Replacements in a nanobody against a BlaI/MecI/CopY family regulator

The target is a BlaI/MecI/CopY family transcriptional regulator from a Saprospirales bacterium, possibly one domain of it, and the binder is a nanobody; each chain is numbered sequentially.

Target sequence: MNQRLTSVEEEIMHHIWDMKECTVREIINKMGDPDTPHSTVSSVVRILEKKGFVDHKAYGRTHLYFPVIERDYYLLDYLENLEEDFFKGSTRELVSFLIREEKLSMDDLREIMNLINKSDEK

Starting nanobody sequence: QVQLQESGGGLVQPGGSLRLSCAASGSIFSYNAMGWYRQTPGNQRELVATILSNDRIVYADSLKGRFTISRENAENTVYLQMNSLKPEDTAIYYCKYIVRGRFGRAEQYWGQGTQVTVSS

Predicted starting complex, target first:
Amino acid sequence: MNQRLTSVEEEIMHHIWDMKECTVREIINKMGDPDTPHSTVSSVVRILEKKGFVDHKAYGRTHLYFPVIERDYYLLDYLENLEEDFFKGSTRELVSFLIREEKLSMDDLREIMNLINKSDEK
Amino acid sequence: QVQLQESGGGLVQPGGSLRLSCAASGSIFSYNAMGWYRQTPGNQRELVATILSNDRIVYADSLKGRFTISRENAENTVYLQMNSLKPEDTAIYYCKYIVRGRFGRAEQYWGQGTQVTVSS
Repeated sequence: MNQRLTSVEEEIMHHIWDMKECTVREIINKMGDPDTPHSTVSSVVRILEKKGFVDHKAYGRTHLYFPVIERDYYLLDYLENLEEDFFKGSTRELVSFLIREEKLSMDDLREIMNLINKSDEK
Repeated sequence: QVQLQESGGGLVQPGGSLRLSCAASGSIFSYNAMGWYRQTPGNQRELVATILSNDRIVYADSLKGRFTISRENAENTVYLQMNSLKPEDTAIYYCKYIVRGRFGRAEQYWGQGTQVTVSS
């Protein structure tokens, strides 16, 4: 994805994903820095809307924002770009890297395989 | 490129119904949203209804269940069923698709608009 979100955009986007529908005031209430100005949050939400991540509907004199791009889709795009840039477009190469670098244990792999086998059973 | 074609607008009496449709042509992509907006003179476009990729539907609160959005599962088409139409519903209705491109950001496409006029 050529338009990666900034740290502030991601923080705000996570709050929008969690709340499903929210006002700017509600986002401010969730921010890690409670002193974040309303104008800063409002401006970032408009950027997210321009980027196609959120949309809004009227709610009295304000807007209710909701996510258009789901968290899992955003993550998948991020991983696909990582795979293209560093792993020859191969998810297998990424997983192999994680195993070689000991970021996944053999116990982790067994748990993953068990979950996959259960989803295939009727 | 995605191209959108709206149809189904027109003149209708108060209390009547219309069904709008919007067909997309071009390369098939994942859809993040398919929706309808409307605009009256001197005002900004406002959301009427949208279907998100997770099948969640968002309606403008003022519609009070009079409008229903739907889509064909295998088609690139979104519909708006408008019932119990009021003169206040008179507007240009636009469809909007938000699509996910490969290696890309979300791309937003608008139709050219279709006029709905509710008048006796």

Nothing here was measured in a laboratory: the structures are computed models, and each effect was called from how well a structure prediction model rated the interface.

The first mutant carried Leu52 to Ile and Arg56 to Lys, both in CDR2, and the model expected it to bind about as well as the template, which stayed unchanged. Ile52 kept the contacts of Leu52 with the target's Phe66 and Val68. Arg56 had bonded to the backbone of the target's Lys20 and paired with its Glu21, whereas Lys56 held no lasting contact. The contacts alone would suggest a loss; perhaps the retained positive charge near Glu21 was enough.

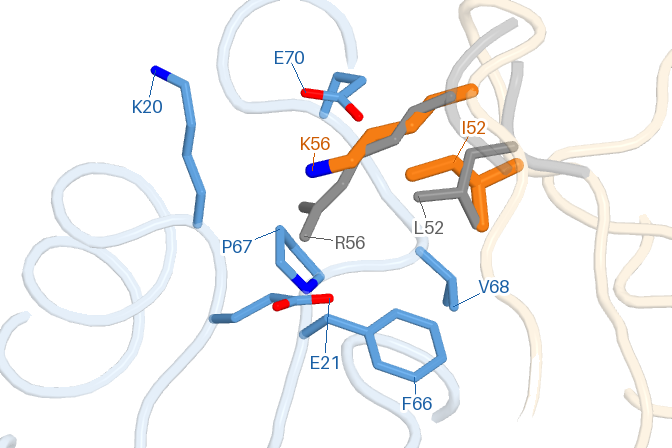
Close-up of Leu52 to Ile and Arg56 to Lys, old side chains gray and new ones orange, with target residues Glu21, Phe66 and Val68 among those in blue. The close-ups each come from a single predicted structure, whose polar contacts are dashed; the description keeps to bonds found in a majority of the models.

Next came Leu52 to Pro with Asn54 to Ala, again in CDR2. This mutant is predicted to bind more weakly, so the template was kept. Leu52 had lain against the target's Phe66 and Val68, and Asn54 had hydrogen-bonded to its Glu70. The model could not place either new side chain reliably. Alanine cannot make the side-chain hydrogen bond that asparagine can, which may be part of the loss, though proline came with it.

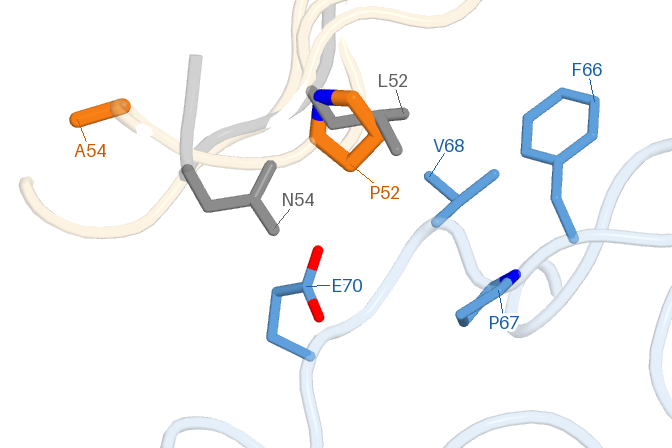
Close-up of Leu52 to Pro and Asn54 to Ala, with target residues Phe66, Pro67, Val68 and Glu70.

Another mutant combined Asn32 to Gly in CDR1, Arg56 to Ala and Val58 to Leu in CDR2, and Phe103 to Pro in CDR3. It is much less likely to bind, by the model, and was dropped. In the template, Asn32 touched the target's Ile69, Arg56 paired with Glu21, Val58 sat against Lys57 and Phe66, and Phe103 only skimmed Met1, Asn2 and Asn81. None of the replacements was placed with confidence. Losing the charge of Arg56 probably hurt, but four changes made together cannot be separated.

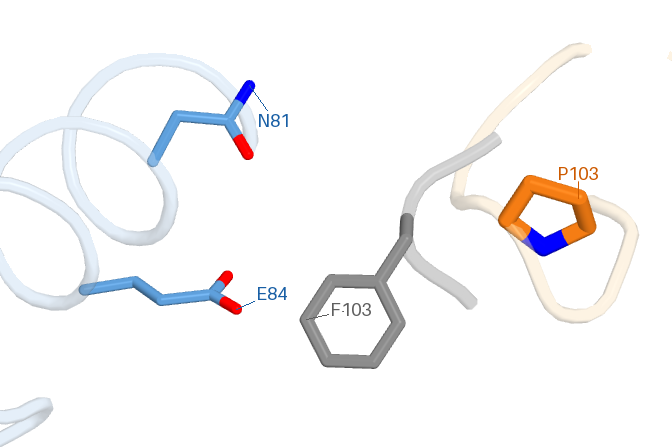
Close-up of Phe103 to Pro, with target residues Asn81 and Glu84.

In CDR3, Arg105 to Asn was paired with Ala106 to Leu. The predicted effect is positive, and both replacements were carried forward into the template. Arg105 had rested on the target's Gln3, while Asn105 made only slight contact there. Ala106 had been close to Lys51 and Gly52 without much contact; Leu106 settled against Gly52, Phe53 and Ile69. The larger greasy side chain suits that nonpolar patch and may account for the gain.

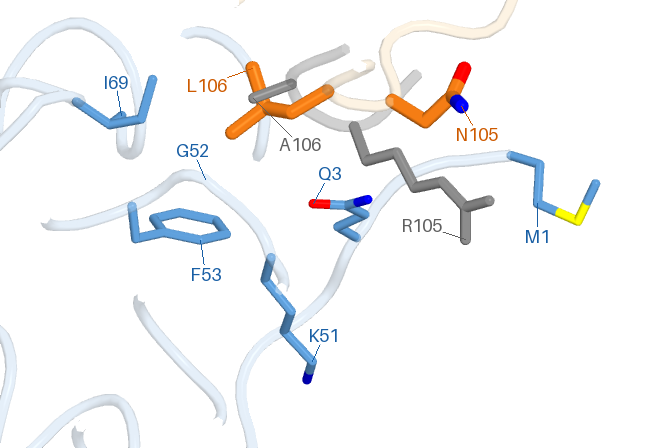
Close-up of Arg105 to Asn and Ala106 to Leu, with target residues Gln3, Gly52, Phe53 and Ile69 among those drawn.

Asn32 to Tyr in CDR1 was then tried with Ile98 to Thr in CDR3. This mutant scores above the template and replaced it. Asn32 had touched only the target's Ile69, and Tyr32 reached Tyr73 as well. Thr98 kept the contact of Ile98 with Val68 but gave up Gly52. Elsewhere, the binder's Tyr59 gained a backbone hydrogen bond to Lys57, while Gln108 lost its bond to the backbone of Glu49. The broad aromatic ring of Tyr32 plausibly helped, though Thr98 arrived with it.

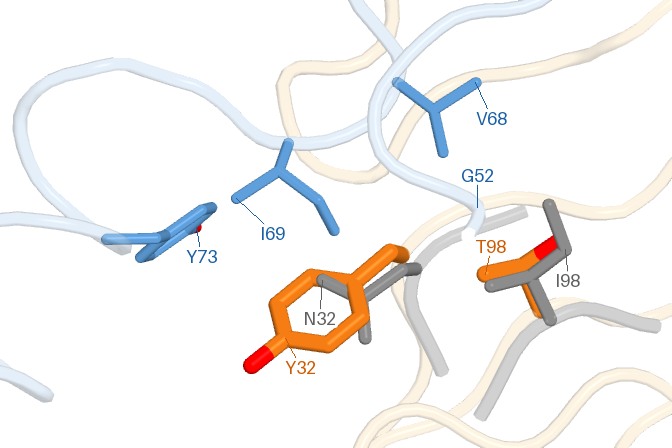
Close-up of Asn32 to Tyr and Ile98 to Thr, with target residues Gly52, Val68, Ile69 and Tyr73.

Tyr32 to Leu and Asn54 to Arg followed, in CDR1 and CDR2. The model rated this mutant level with the template, which was retained. Leu32 still touched the target's Ile69 and Tyr73, and Arg54 exchanged the hydrogen bond of Asn54 to Glu70 for a salt bridge. Against that, the binder's Ser53 lost Tyr73, Thr98 lost Val68, and Tyr59 lost its backbone bond to Lys57. The new charge pairing may have been offset by these losses.

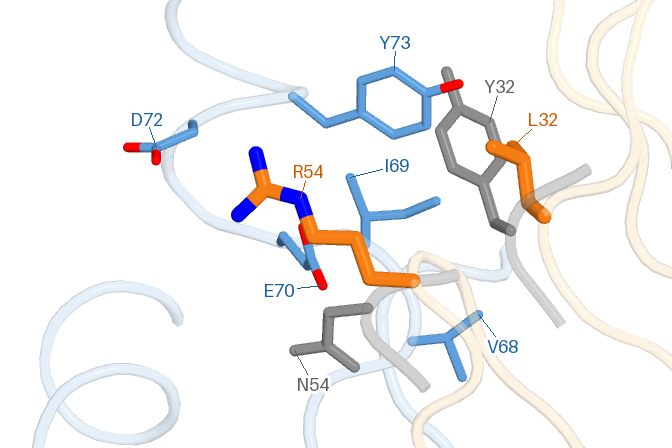
Close-up of Tyr32 to Leu and Asn54 to Arg, with target residues Ile69, Glu70, Asp72 and Tyr73 among those drawn.

The next pair was Val58 to Pro and Tyr59 to Lys, neighbors in CDR2. It is predicted to destabilize the complex severely, and the template stood. Val58 had covered the target's Lys57 and Phe66, but Pro58 touched only Phe66. The backbone bond of residue 59 moved from Lys57 to Glu21, and the binder's Asp61 lost its salt bridge with Lys57. Proline's rigidity may have disturbed this stretch, although the added lysine could equally have contributed.

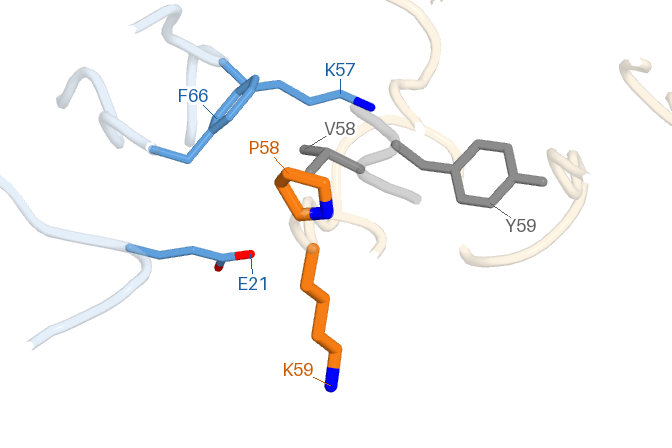
Close-up of Val58 to Pro and Tyr59 to Lys, with target residues Glu21, Lys57 and Phe66.

Asn54 to Ala returned, this time with Arg56 to Asn. This mutant scores far below the template and was set aside. Asn54 had bonded to and lain against the target's Glu70; Arg56, in this version of the template, was only near Lys20, Glu21 and Pro67. Neither new side chain had a trustworthy position. The pair removed a polar group and a positive charge from an acidic neighborhood, which probably cost binding, but the two effects cannot be told apart.

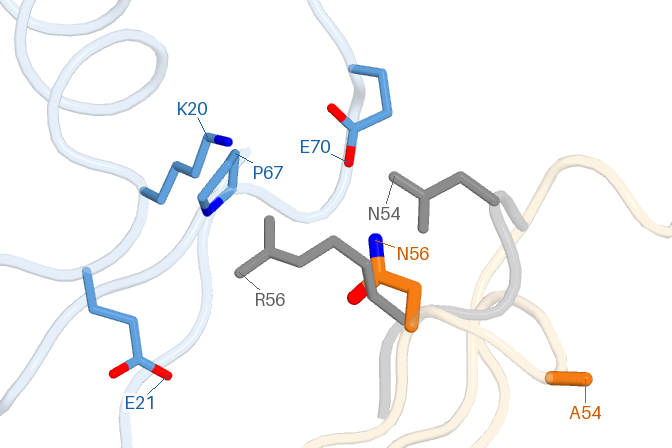
Close-up of Asn54 to Ala and Arg56 to Asn, the mutant laid onto the earlier design's pose, with target residues Lys20, Glu21, Pro67 and Glu70.

Leu52 to Phe in CDR2 was joined by Gly104 to Thr in CDR3. The predicted effect is negative, and the template did not change. Phe52 kept Leu52's contact with the target's Phe66 and added Val68, while residue 104 remained at the margin. Yet the binder's Thr50 came away from Phe66 and its Asn54 no longer lay against Glu70. The bulkier ring may have pushed its neighbors aside, so a gain at one position need not help the whole.

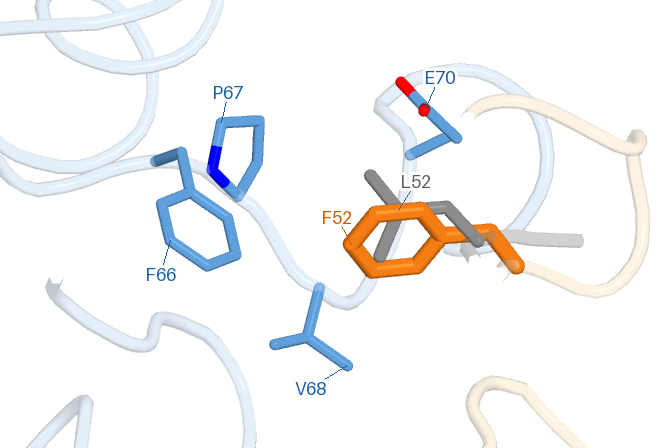
Close-up of Leu52 to Phe, with target residues Phe66, Pro67, Val68 and Glu70.

Leu52 to Trp and Leu106 to Asn were tested together, in CDR2 and CDR3. By the model, this mutant is far less likely to bind, and it was not adopted. Trp52 stayed on the target's Phe66 and bonded to the backbone of Val68. Leu106 had covered Gly52, Phe53 and Ile69, where Asn106 left only marginal contact. Putting a polar side chain on a greasy patch is a likely cost, but the bulk of Trp52 may also have contributed.

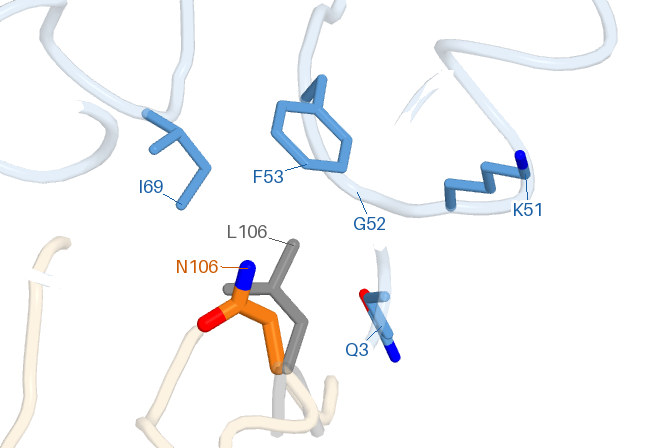
Close-up of Leu106 to Asn, with target residues Gly52, Phe53 and Ile69 among those drawn.

Tyr31 to Ile in CDR1 was then combined with Leu106 to Ala in CDR3. No real change in binding is predicted, and the template was kept. Neither Tyr31 nor Ile31 had a lasting contact with the target. Ala106 stayed on Gly52 but lost Phe53 and Ile69. A small nonpolar side chain may therefore be tolerated at 106, which also cautions against crediting Leu106 alone for the earlier gain.

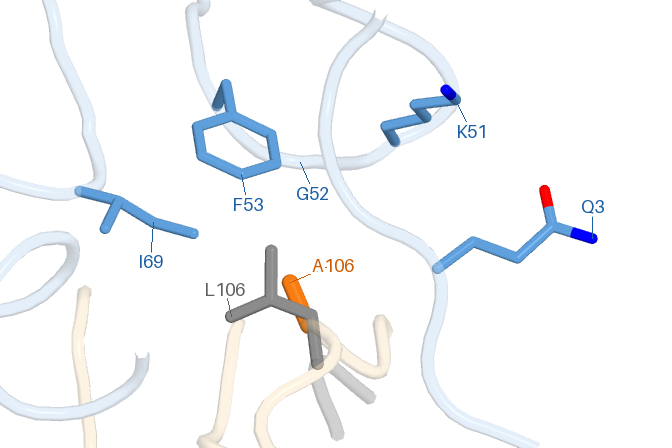
Close-up of Leu106 to Ala, with target residues Gly52, Phe53 and Ile69 among those drawn.

Ala33 to Trp in CDR1 and Thr98 to Met in CDR3 came next. This mutant is predicted to bind much more weakly, and the template remained. Ala33 had only grazed the target's Val68, and Thr98 had rested against the same residue. Both new side chains were modelled without confidence. Both are larger than the originals, so crowding around Val68 is a reasonable suspicion.

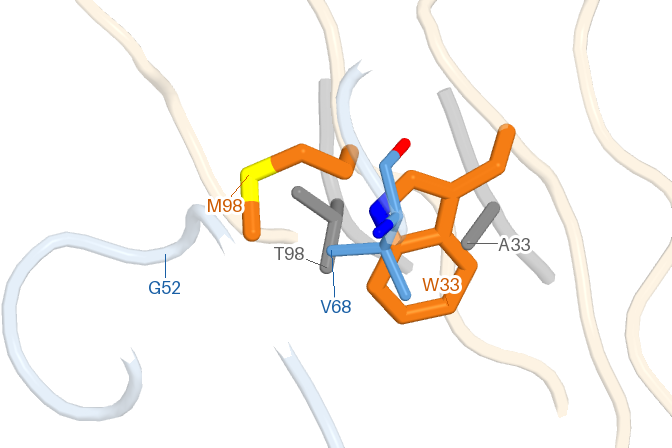
Close-up of Ala33 to Trp and Thr98 to Met, with target residues Gly52 and Val68.

Four replacements then came together: Phe29 to Ser and Ser30 to Ile in CDR1, Val58 to Ile in CDR2, and Gly101 to Leu in CDR3. The mutant is predicted to bind more tightly, and all four were carried forward. Ile30 found the target's Tyr73, which Ser30 had not touched. Ile58 kept Val58's contacts with Lys57 and Phe66, and residues 29 and 101 made no lasting contact before or after. The binder's Gln108 also came to rest on Gly52. The added nonpolar contact at Tyr73 may have helped, but no single replacement can claim the gain.

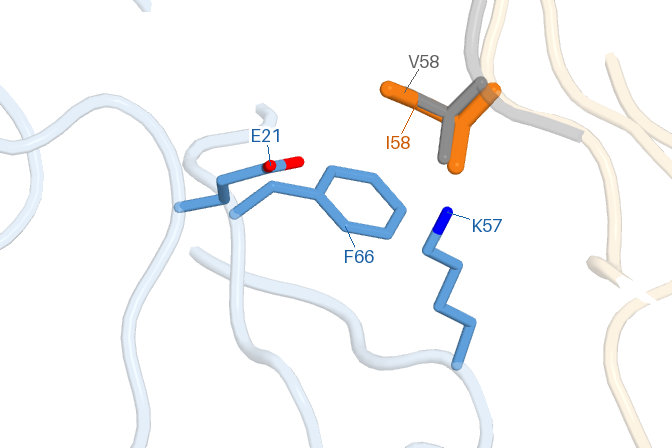
Close-up of Val58 to Ile, with target residues Glu21, Lys57 and Phe66.

Leu52 to Trp reappeared alongside Gly104 to Phe, Asn105 to His and Leu106 to Arg, the last three in CDR3. The model predicts a large loss of binding, and the template held. Leu52 had touched the target's Phe66, and Leu106 had covered Gly52, Phe53 and Ile69; residues 104 and 105 had contributed little. None of the four new side chains was reliably placed. A charged arginine in a nonpolar patch is a plausible problem, though not an isolated one.

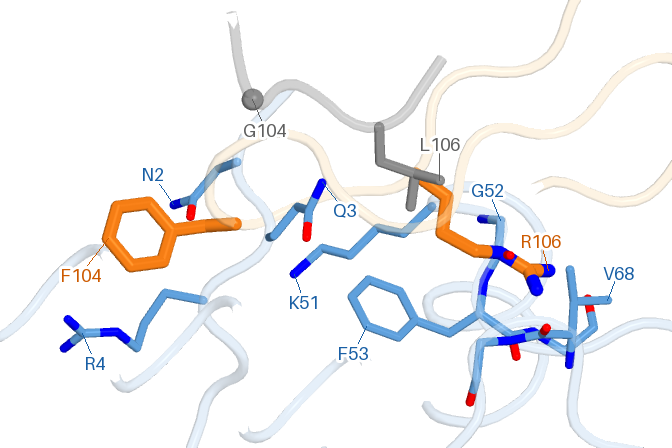
Close-up of Gly104 to Phe and Leu106 to Arg, the mutant laid onto the earlier design's pose, with target residues Gly52, Phe53 and Ile69 among those drawn.

Asn54 to Arg was tried again, now with Ile58 to Thr, both in CDR2. This mutant scores below the template, which was retained. Arg54 paired with the target's Asp72 instead of holding Glu70, and Thr58 kept only light contact with Lys57 and Phe66, where Ile58 had sat firmly. The binder's Arg56 also lost Lys20 and Glu21. Threonine is smaller and more polar than isoleucine, which may explain some of the loss.

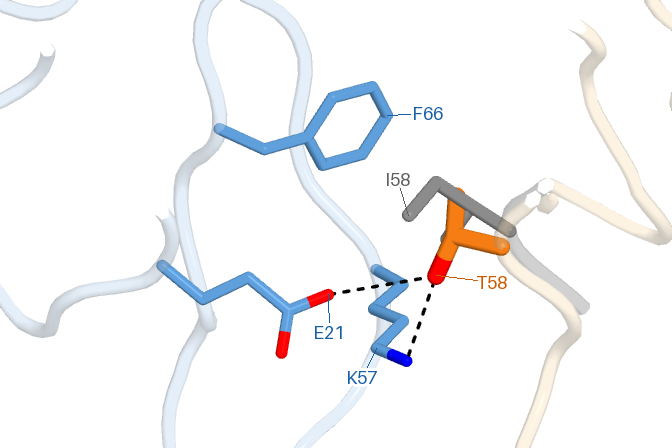
Close-up of Ile58 to Thr, with target residues Glu21, Lys57 and Phe66.

Tyr31 to Ile was paired with Ile57 to Thr, in CDR1 and CDR2. The model saw no meaningful difference, and the template stayed. None of these side chains, old or new, held a lasting contact with the target, which fits the flat result.

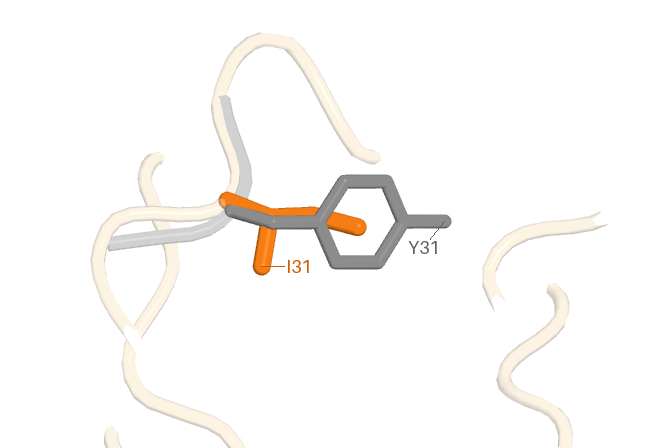
Close-up of Tyr31 to Ile, with no target residue close enough to be drawn.

Ala33 to Asn was combined with Leu52 to Ala. The complex is predicted to be strongly destabilized, and the template was kept. Ala33 had only brushed the target's Val68, while Leu52 had rested on Phe66; neither replacement was confidently positioned. Shrinking Leu52 probably sacrificed nonpolar contact, but polar Asn33 may have done harm too.

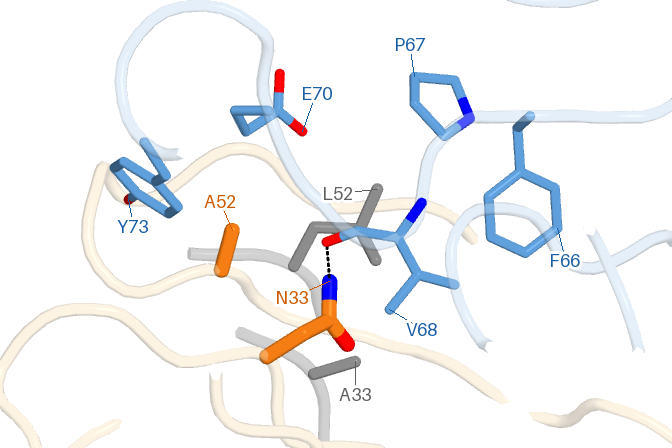
Close-up of Ala33 to Asn and Leu52 to Ala, with target residues Phe66, Val68 and Tyr73 among those drawn.

The best design overall is therefore the mutant that introduced Ser29, Ile30, Ile58 and Leu101 on top of Tyr32, Thr98, Asn105 and Leu106. It is predicted to bind far better than the starting nanobody, with moderate confidence in the modelled interface.

Final nanobody sequence: QVQLQESGGGLVQPGGSLRLSCAASGSISIYYAMGWYRQTPGNQRELVATILSNDRIIYADSLKGRFTISRENAENTVYLQMNSLKPEDTAIYYCKYTVRLRFGNLEQYWGQGTQVTVSS

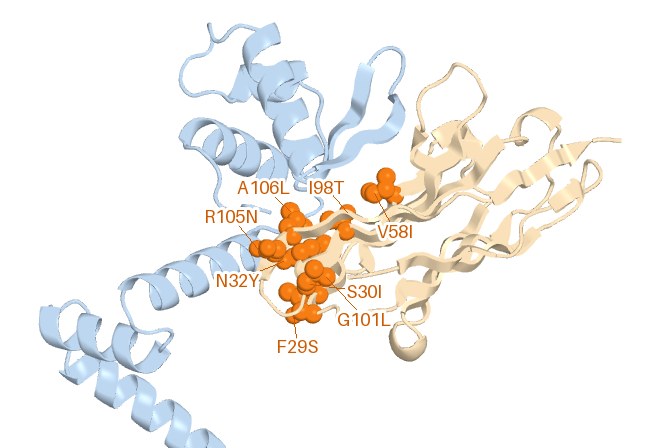
The whole final complex, target pale blue and binder pale orange, with side chains that differ from the start shown as orange spheres.

The predictions favor a binder that meets this target's nonpolar surface with well-fitted side chains and its charged rim with matching polar ones. At 52, against the target's Phe66, leucine or isoleucine served, while proline, alanine, phenylalanine and tryptophan appeared only in weaker mutants. At 58, over Lys57 and Phe66, valine and isoleucine did well; leucine, proline and threonine were all in losing combinations. Position 32 favors tyrosine or leucine, which reach Ile69 and Tyr73, and Ile30 may add to the contact with Tyr73. Position 106 suits leucine and seems to tolerate alanine, but asparagine and arginine came with large losses.

Among the polar positions, Asn54 answers Glu70; arginine there gave mixed results, and alanine came only with losses. Position 56 favors a positive charge near Glu21, with lysine apparently tolerated in place of arginine. The binder's Asp61 with the target's Lys57, and Arg100 with Asp77 and Glu80, are modelled salt bridges worth keeping, though neither binder residue was itself replaced. Near Val68, small Ala33 and Thr98 look safest: tryptophan or asparagine at 33, and methionine at 98, appeared only in much weaker mutants. Positions 31 and 57 appear free to vary. Because most replacements were made together, these are leanings to test one at a time, not settled rules.